# Antibody Fv designs against a SPOR domain-containing protein

The target was a SPOR domain-containing protein from Alphaproteobacteria: MTERRTERPLVIESIETPDGDRCVDIFRRADNTYGFEVYRRDLEDPSGWFPIGRHRFTNYESEDEARAAARQKIGWLP

Starting Fv, numbered sequentially along each chain: VH: EVQLVQSGAEVKKPGSSVKVSCKASGYSLTRSLMHWVRQAPGQSLEWIGYIEPKDSYTDYNQKFKNRATLTVDNPTNTAYMELSSLRSEDTAFYYCVNGLSVPRYWGQGTLVTVSS VL: DIQLTQSPSTLSASVGDRVTITCRASESLIEDGKNYLTWFQQKPGKAPKLLMYAADKLGSGVPSRFSGSGSGTEFTLTISSLQPDDFATYYCQQGYDARWSFGQGTKVEVK

Predicted structure:
Amino acid sequence: MTERRTERPLVIESIETPDGDRCVDIFRRADNTYGFEVYRRDLEDPSGWFPIGRHRFTNYESEDEARAAARQKIGWLP
Amino acid sequence: EVQLVQSGAEVKKPGSSVKVSCKASGYSLTRSLMHWVRQAPGQSLEWIGYIEPKDSYTDYNQKFKNRATLTVDNPTNTAYMELSSLRSEDTAFYYCVNGLSVPRYWGQGTLVTVSS
Amino acid sequence: DIQLTQSPSTLSASVGDRVTITCRASESLIEDGKNYLTWFQQKPGKAPKLLMYAADKLGSGVPSRFSGSGSGTEFTLTISSLQPDDFATYYCQQGYDARWSFGQGTKVEVK
Repeated sequence: MTERRTERPLVIESIETPDGDRCVDIFRRADNTYGFEVYRRDLEDPSGWFPIGRHRFTNYESEDEARAAARQKIGWLP
Repeated sequence: EVQLVQSGAEVKKPGSSVKVSCKASGYSLTRSLMHWVRQAPGQSLEWIGYIEPKDSYTDYNQKFKNRATLTVDNPTNTAYMELSSLRSEDTAFYYCVNGLSVPRYWGQGTLVTVSS
Repeated sequence: DIQLTQSPSTLSASVGDRVTITCRASESLIEDGKNYLTWFQQKPGKAPKLLMYAADKLGSGVPSRFSGSGSGTEFTLTISSLQPDDFATYYCQQGYDARWSFGQGTKVEVK
């Protein structure tokens, strides 16, 4: 039995588009590494946010590094 | 009622390009991602890529990255897939498919035949 | 990218048989308790038709003789009593993220 995926990262900030159907989460993991991910939702579908990238698998040593990487890779991010 | 209606069958020569259209009706195509998938006759399904209609961000299967171009025209509610430098191995049915995780709505398919 | 492998590639069966098709993923497809695995049925000359989603949820209008199970990296599609309409090719698809992939297909044909 594997339990490794049960740890949830702490979302530090969720940056959402004005339209409300895309966001980027900046987060910190239990081991004090940082990451980000871009999400999409269909506003009429109650399923919620769906991760559309594979960014969440990359580790950063600081929140600032994760934010910089997110800005570099996500074109709509301010 | 959600419909994806694709342009008609095409016969192309090697080295040329093809552009397949996919018009959505019953919903705005900006509601979700538009994927493209192909299937050579008698073969399995092959994912080409997707486009995010709201900002035109694209991601491609590495196999097609330098030959496929996905675009959208939001005013006409139409998505496009262009494949360049065609070869006989590109003979296939091409489908537009709307969805995030689940391929929910499929176009009827467009047969592209590449022969000399 | 995530690879999906189906087995068997071809299956010969008779009406009334119990049919089981497997799909293995190179990476886990579960996140927050949801398995991002979809099954399709395709008949010659037609677009694929949604059969199961989220590994075990039946698509709209799909007969209850179809069921899905499995989690993480290994999934099965079961037809409890094969009907004449079920001779077709079946595909699994992963939508763990927007970079989809498909299994190579399992053709179910008349014995």

All structures and effects on binding were computed, not measured, and reflect how a structure prediction model judged each interface.

## Step 1. Heavy-chain R31G + L100Q

In the starting design, heavy-chain Arg31 formed salt bridges with target Asp42 and Glu44 and a backbone hydrogen bond to target Arg40. Heavy-chain Leu100 lay against target Arg40, Arg41 and Phe50.

Predicted binding was greatly reduced, so the starting design remained the template, the best design so far. The variant could not be placed reliably on the target. Losing a charged anchor and a hydrophobic contact together probably cost too much.

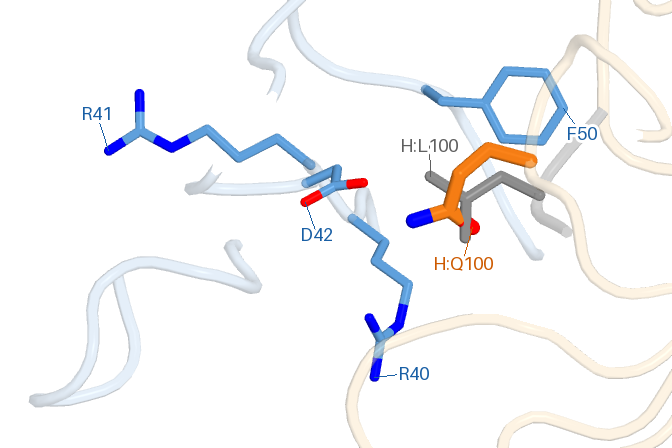
Heavy-chain L100Q beside target Arg40, Arg41, Asp42 and Phe50, with the old side chain gray, the new one orange and target residues blue. These views use one predicted model apiece and draw its polar contacts as dashes; the text goes by what most predictions agree on, which may be fewer bonds.

## Step 2. Heavy-chain L100W + S101M

These changes enlarged neighbouring CDR-H3 residues, Leu100 and Ser101, both of which touched target Phe50.

The predicted effect was negative, and the pair was dropped. The binding mode became uncertain, perhaps because the space beside Phe50 could not hold so much extra bulk.

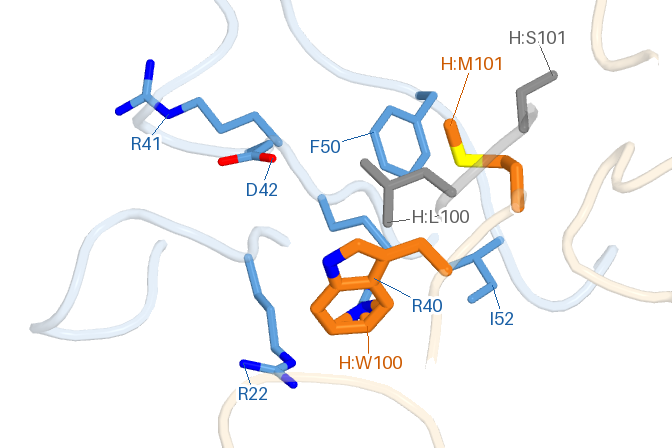
Heavy-chain L100W + S101M with target Arg40, Arg41, Asp42, Phe50 and Ile52.

## Step 3. Heavy-chain R31Q + L33W

Heavy-chain Arg31 paired with target Asp42 and Glu44, while Leu33, also in CDR-H1, only grazed target Arg40 and Ile52.

The variant was far inferior by the score and was discarded. No dependable arrangement of the complex emerged. Glutamine cannot form salt bridges, and tryptophan may have crowded position 33; either could have been responsible.

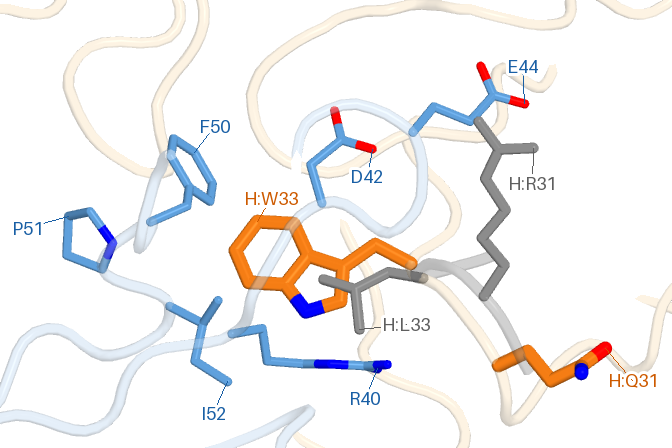
Heavy-chain R31Q + L33W near target Arg40, Asp42, Glu44 and Ile52.

## Step 4. Heavy-chain S101F + light-chain A98V

Heavy-chain Ser101 rested on target Phe50, and light-chain Ala98 on target Ile52.

The modelled interaction got weaker, and the template stood. Phe101 touched target Ser47 and Phe50, and Val98 touched target Phe50 and Ile52. However, the Fv shifted, breaking the salt bridges from heavy-chain Arg31 to target Asp42 and from light-chain Glu27 to target Arg54. The larger side chains seem to have gained packing by displacing other contacts.

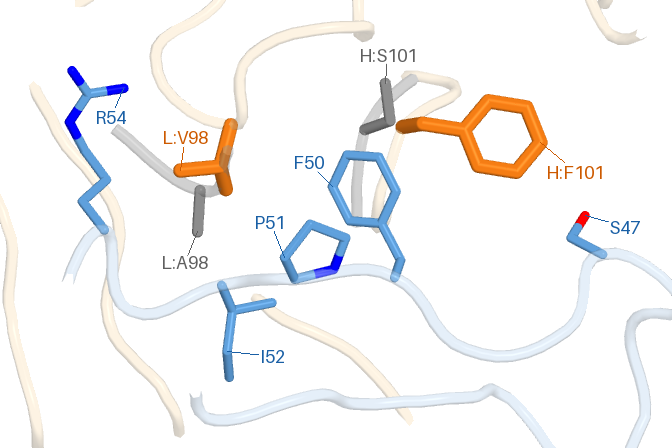
Light-chain A98V + heavy-chain S101F around target Ser47, Phe50 and Ile52.

## Step 5. Light-chain D32W + A98S

Light-chain Asp32 in CDR-L1 made a salt bridge with target Arg8, and Ala98 in CDR-L3 contacted target Ile52.

Predicted binding was improved, and this variant became the template. Trp32 lay against target Arg8 and Pro9, while Ser98 merely brushed target Pro51 and Ile52. The salt bridge from light-chain Glu27 to target Arg54 disappeared. A broad indole ring suits arginine and proline surfaces and may have outweighed the lost charge pairs, although neither change was tested alone.

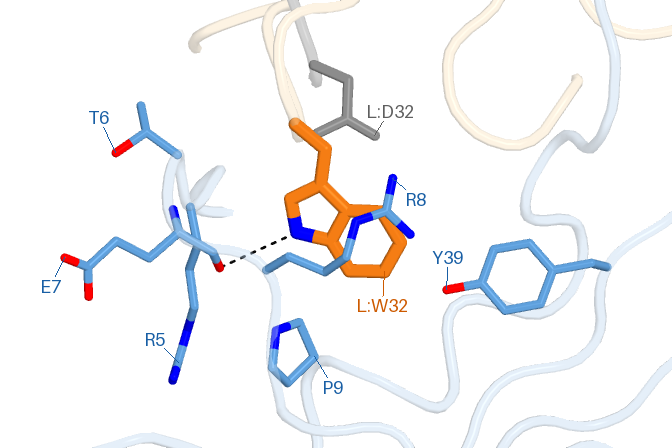
Light-chain D32W beside target Arg8 and Pro9.

## Step 6. Heavy-chain E52D + light-chain D97E

Heavy-chain Glu52 paired with target Arg40. Light-chain Asp97 touched target Arg54 and formed a salt bridge with Arg56, close to the target's like-charged Glu37.

The pair was expected to reduce affinity and was not kept. Asp52 bridged to target Arg22 as well as Arg40. Glu97 retained the old contacts and added hydrogen bonds to the backbone of target Gly53 and Arg54. These contacts do not explain the decline.

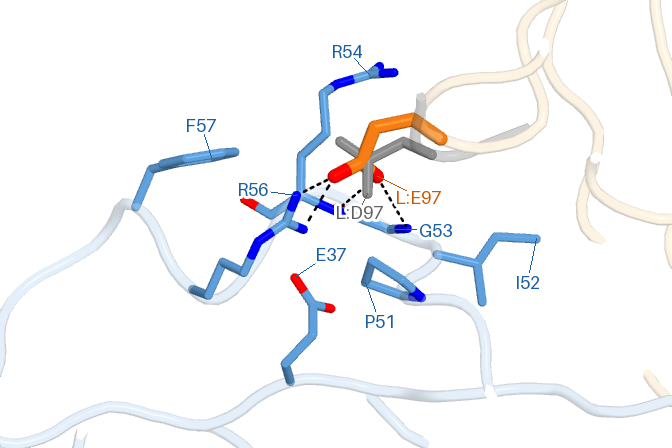
Light-chain D97E among target Glu37, Gly53, Arg54 and Arg56.

## Step 7. Light-chain K34I + D97E

Light-chain Lys34 lay along target Phe50, and Asp97 sat by target Glu37, Arg54 and Arg56.

This variant was inferior by the score and was set aside. Glu97 made the same contacts as in step 6, but Ile34 had no lasting contact with the target. The shorter, branched side chain probably could not reach Phe50, though D97E may also have carried a cost.

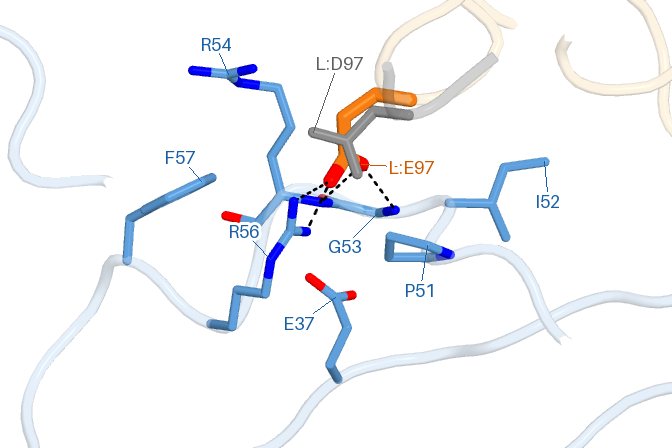
Light-chain D97E with target Glu37, Gly53, Arg54, Arg56 and Phe57.

## Step 8. Heavy-chain K54W + D55W

In CDR-H2, Lys54 formed salt bridges with target Asp19 and Asp21 and leaned on target Arg22, which also paired with heavy-chain Asp55.

The modelled interaction got much weaker, so both changes were rejected. Trp54 touched target Arg22 and Trp76, and Trp55 touched target Ile74 and Gly75. Heavy-chain Arg31 also lost its hold on target Asp42. Aromatic packing was apparently a poor substitute for matched charges here.

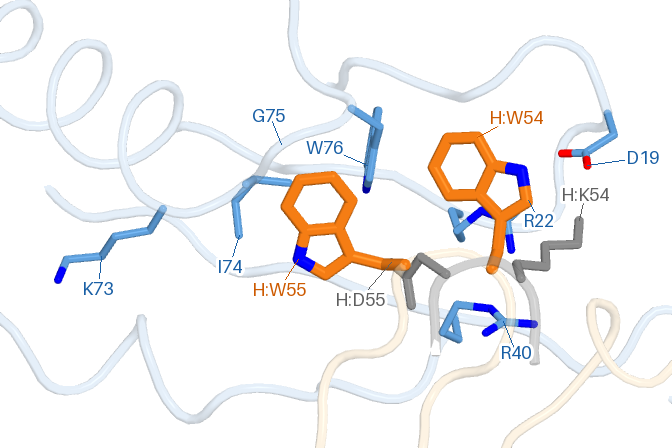
Heavy-chain K54W + D55W with target Asp19, Arg22, Ile74, Gly75 and Trp76.

## Step 9. Light-chain L29I + Y36H

Light-chain Leu29 had no persistent target contact, whereas Tyr36 sat against target Phe50.

Predicted binding was reduced, leaving the template as it was. Ile29 stayed off the target and His36 still met Phe50. Light-chain Glu27 gained contact with target Met1, but light-chain Tyr96 lost target Phe57. The smaller ring or a subtly reshaped CDR-L1 may have loosened the fit.

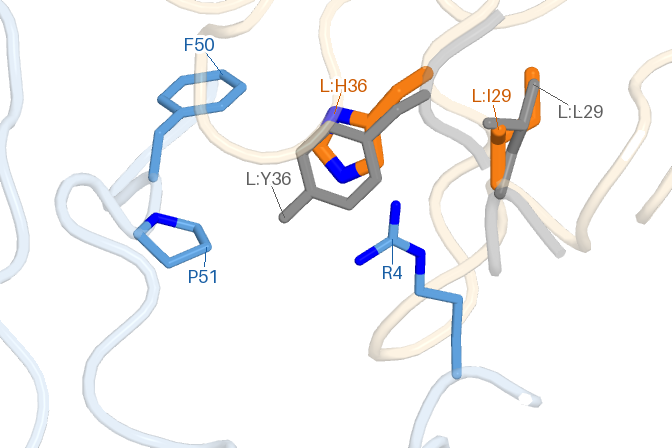
Light-chain Y36H + L29I with target Arg4, Phe50 and Pro51.

## Step 10. Heavy-chain S32D + R104S

Heavy-chain Ser32 lightly touched target Arg40 and Asp42, and Arg104 in CDR-H3 made a salt bridge with target Asp45.

The predicted effect was strongly negative, and the pair was discarded. The position of the Fv became uncertain. Both changes made the binder more negative opposite an acidic target loop, which probably replaced attraction with repulsion.

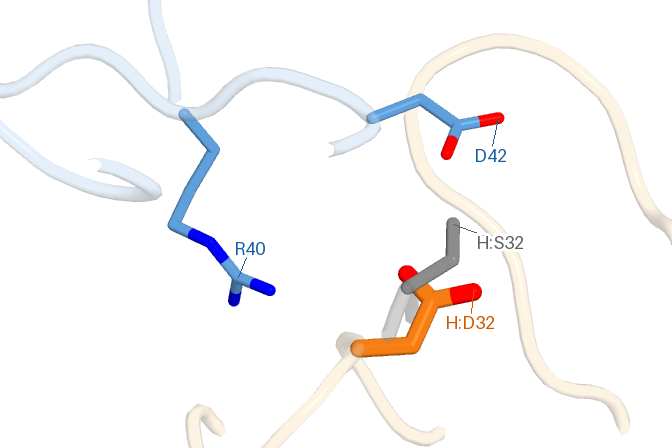
Heavy-chain S32D near target Arg40 and Asp42.

## Step 11. Heavy-chain R31N + S32I

Heavy-chain Arg31 held target Asp42 and Glu44, with Ser32 at the fringe of target Arg40 and Asp42.

Expected affinity fell sharply, and neither change was retained. Asn31 kept the backbone hydrogen bond to target Arg40 but not the salt bridges, and Ile32 only skimmed target Arg40 and Leu43. Heavy-chain Thr30 lost its backbone bond to Arg40. Together with steps 1 and 3, this suggested that position 31 needed its positive charge, though each replacement came with another change.

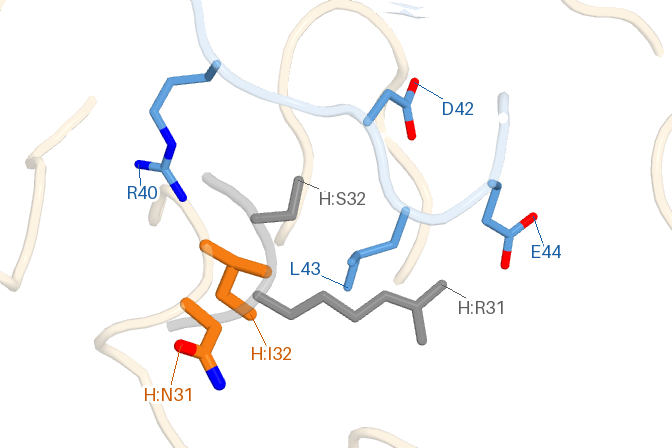
Heavy-chain R31N + S32I beside target Arg40, Asp42, Leu43 and Glu44.

## Step 12. Light-chain E27Y + K34R

Light-chain Glu27 now formed a salt bridge with target Arg4, and Lys34 touched target Phe50.

The modelled interaction got stronger, and both changes entered the template. Tyr27 lay against target Met1 and Arg4 and hydrogen-bonded to the backbone of target Thr2. Light-chain Ile30 and Glu31 also engaged Arg4. Arg34 kept Phe50 and added a hydrogen bond to the backbone of target Ser47. The gain may have come from wider coverage of the target's N-terminus, from arginine's reach and hydrogen-bond donors, or from both.

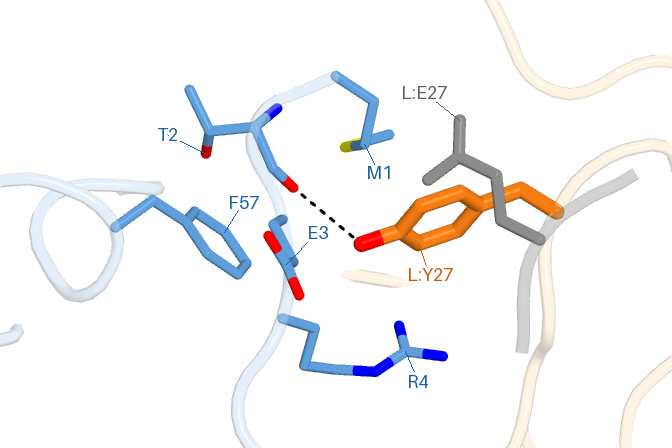
Light-chain E27Y beside target Met1, Thr2 and Arg4.

## Step 13. Heavy-chain Y50W + light-chain S28I

Heavy-chain Tyr50 in CDR-H2 only just reached target Ile52, while light-chain Ser28 hydrogen-bonded to target Arg4.

The pair was expected to enhance affinity and was carried into the template. Trp50 settled against Ile52, and Ile28 packed against Arg4 in place of the hydrogen bonds. Light-chain Tyr27 lost its bond to the backbone of target Thr2. Fuller nonpolar contact at either site plausibly made up for the lost bonds.

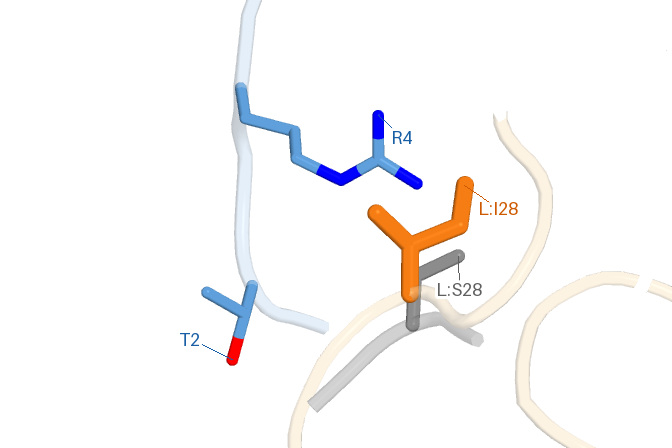
Light-chain S28I with target Thr2 and Arg4.

## Step 14. Light-chain I30S + Y96W

Light-chain Ile30 had no stable target contact in this template. Tyr96 hydrogen-bonded to target Arg56 and rested on target Phe57.

Predicted binding was reduced, and the changes were dropped. Ser30 grazed target Arg4, and Trp96 touched target Arg4, Arg56 and Phe57 without the hydrogen bond. Light-chain Asp97 also lost its salt bridge to Arg56. That arginine may have needed polar partners more than extra ring surface.

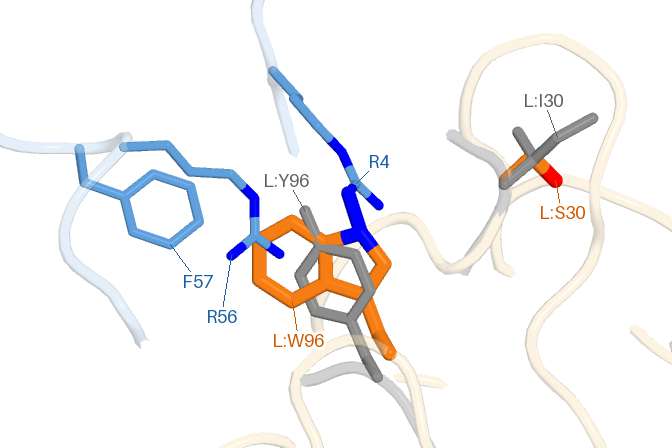
Light-chain Y96W + I30S with target Arg4, Arg56 and Phe57.

## Step 15. Heavy-chain L100Y + light-chain R34F

Heavy-chain Leu100 contacted target Arg40, Arg41 and Phe50. Light-chain Arg34 also touched Phe50 and hydrogen-bonded to the backbone of target Ser47 and Trp49.

The variant scored far below the template, which was retained. Tyr100 additionally reached target Asp42, and Phe34 kept Phe50 but lost the hydrogen bonds. Heavy-chain Thr30 and Arg31 lost their backbone bonds to target Arg40. The tyrosine may have pushed CDR-H1 away, compounding the loss at light-chain position 34.

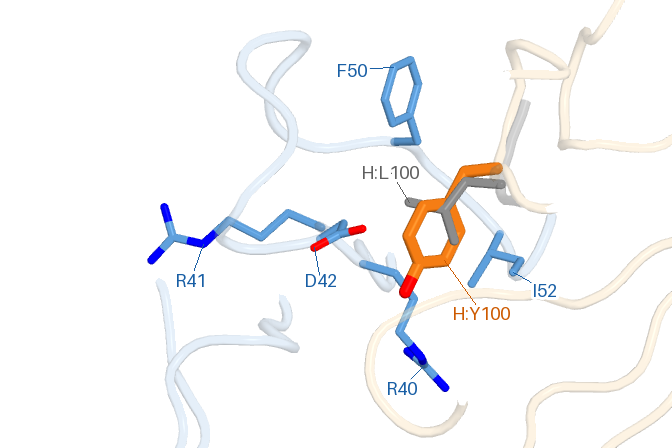
Heavy-chain L100Y among target Arg40, Arg41, Asp42 and Phe50.

## Step 16. Heavy-chain L33S + light-chain S98A

Both residues made only slight contact: heavy-chain Leu33 with target Arg40 and Ile52, and light-chain Ser98 with target Pro51 and Ile52.

The predicted effect was strongly negative, so the pair was not adopted. The complex could not be modelled with confidence. Since the starting design had tolerated Ala98, L33S was the likelier cause; leucine may have supported the surrounding loops in a way that neither serine nor the tryptophan of step 3 could.

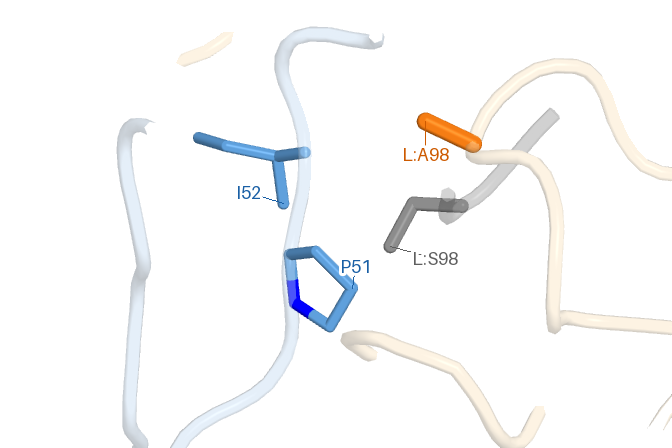
Light-chain S98A near target Pro51 and Ile52, with the variant overlaid on the earlier design's pose.

## Step 17. Light-chain Y27W + E31Y

Light-chain Tyr27 lay on target Thr2, and Glu31 formed a salt bridge with target Arg56.

Modelled binding weakened greatly, and the template stayed. Trp27 still touched Thr2, while Tyr31 lay against target Pro51 and Arg56. Heavy-chain Lys54 lost contact with target Arg22. As in step 14, losing a charge pair with Arg56 was a plausible cause.

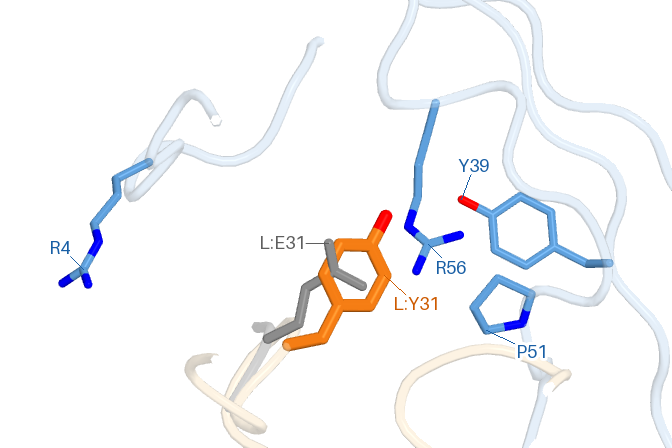
Light-chain E31Y with target Pro51 and Arg56.

## Step 18. Light-chain I28V + S98N

Light-chain Ile28 leaned on target Arg4, and Ser98 brushed target Pro51 and Ile52.

The variant was inferior by the score and was not kept. Val28 lost Arg4 and only grazed target Thr2, while Asn98 hydrogen-bonded to the backbone of Pro51. The new bond may not have repaid the lost packing, or asparagine may have fitted poorly.

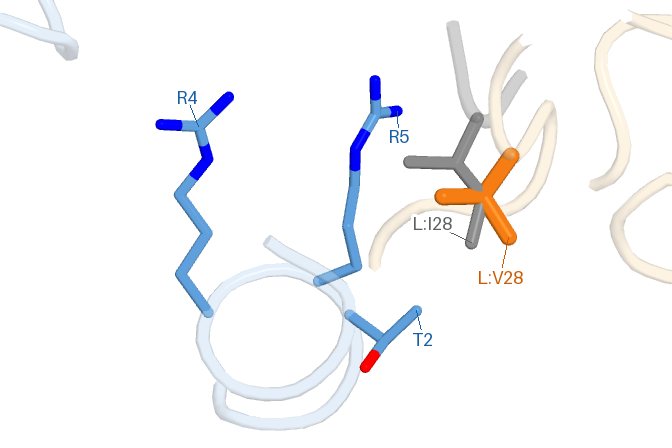
Light-chain I28V near target Thr2, Arg4 and Arg5.

## Final design

The best design was the template from step 13: VH: EVQLVQSGAEVKKPGSSVKVSCKASGYSLTRSLMHWVRQAPGQSLEWIGWIEPKDSYTDYNQKFKNRATLTVDNPTNTAYMELSSLRSEDTAFYYCVNGLSVPRYWGQGTLVTVSS VL: DIQLTQSPSTLSASVGDRVTITCRASYILIEWGRNYLTWFQQKPGKAPKLLMYAADKLGSGVPSRFSGSGSGTEFTLTISSLQPDDFATYYCQQGYDSRWSFGQGTKVEVK

It carried heavy-chain Y50W and light-chain E27Y + S28I + D32W + K34R + A98S. Its predicted binding was greatly improved over the start, and its interface was modelled with confidence.

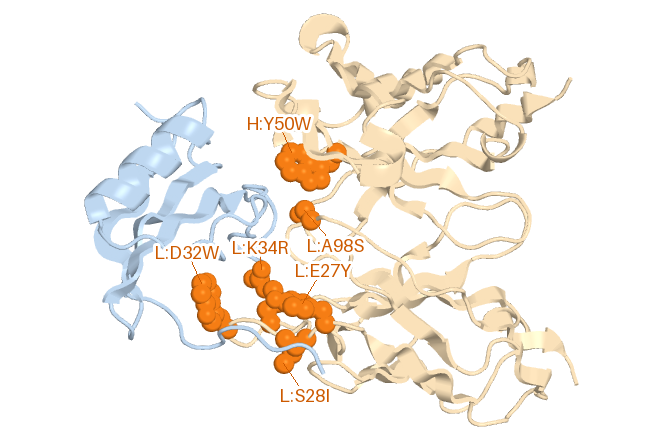
The whole final complex, with the target pale blue, the binder pale orange and side chains that differ from the start as orange spheres.

## What the predictions favor

Because changes came in pairs, the preferences at single positions are inferences.

The predictions favor matched charges across much of the interface. Heavy-chain Arg31 and Arg104 served target Asp42, Glu44 and Asp45, and heavy-chain Lys54 served target Asp19 and Asp21. Heavy-chain Glu52 and Asp55 met target Arg40 and Arg22. Target Arg56 was best served by light-chain Glu31, Asp97 and the hydrogen-bonding Tyr96.

Around target Phe50, they favor heavy-chain Leu100, a small residue at heavy-chain 101, light-chain Tyr36, and an arginine at light-chain 34 that can reach the target backbone. Near target Ile52, they favor heavy-chain Trp50 and Leu33, with a small residue at light-chain 98.

The target's N-terminal stretch, from Thr2 to Pro9, appeared to welcome aromatic and hydrophobic side chains: light-chain Tyr27, Ile28 and Trp32.

The predictions argue against enlarging heavy-chain positions 100 and 101, neutralizing the heavy-chain charges or the partners of target Arg56, and adding acid opposite the target's Asp42 loop. New contacts often came with weaker predicted binding, especially when they displaced these anchors.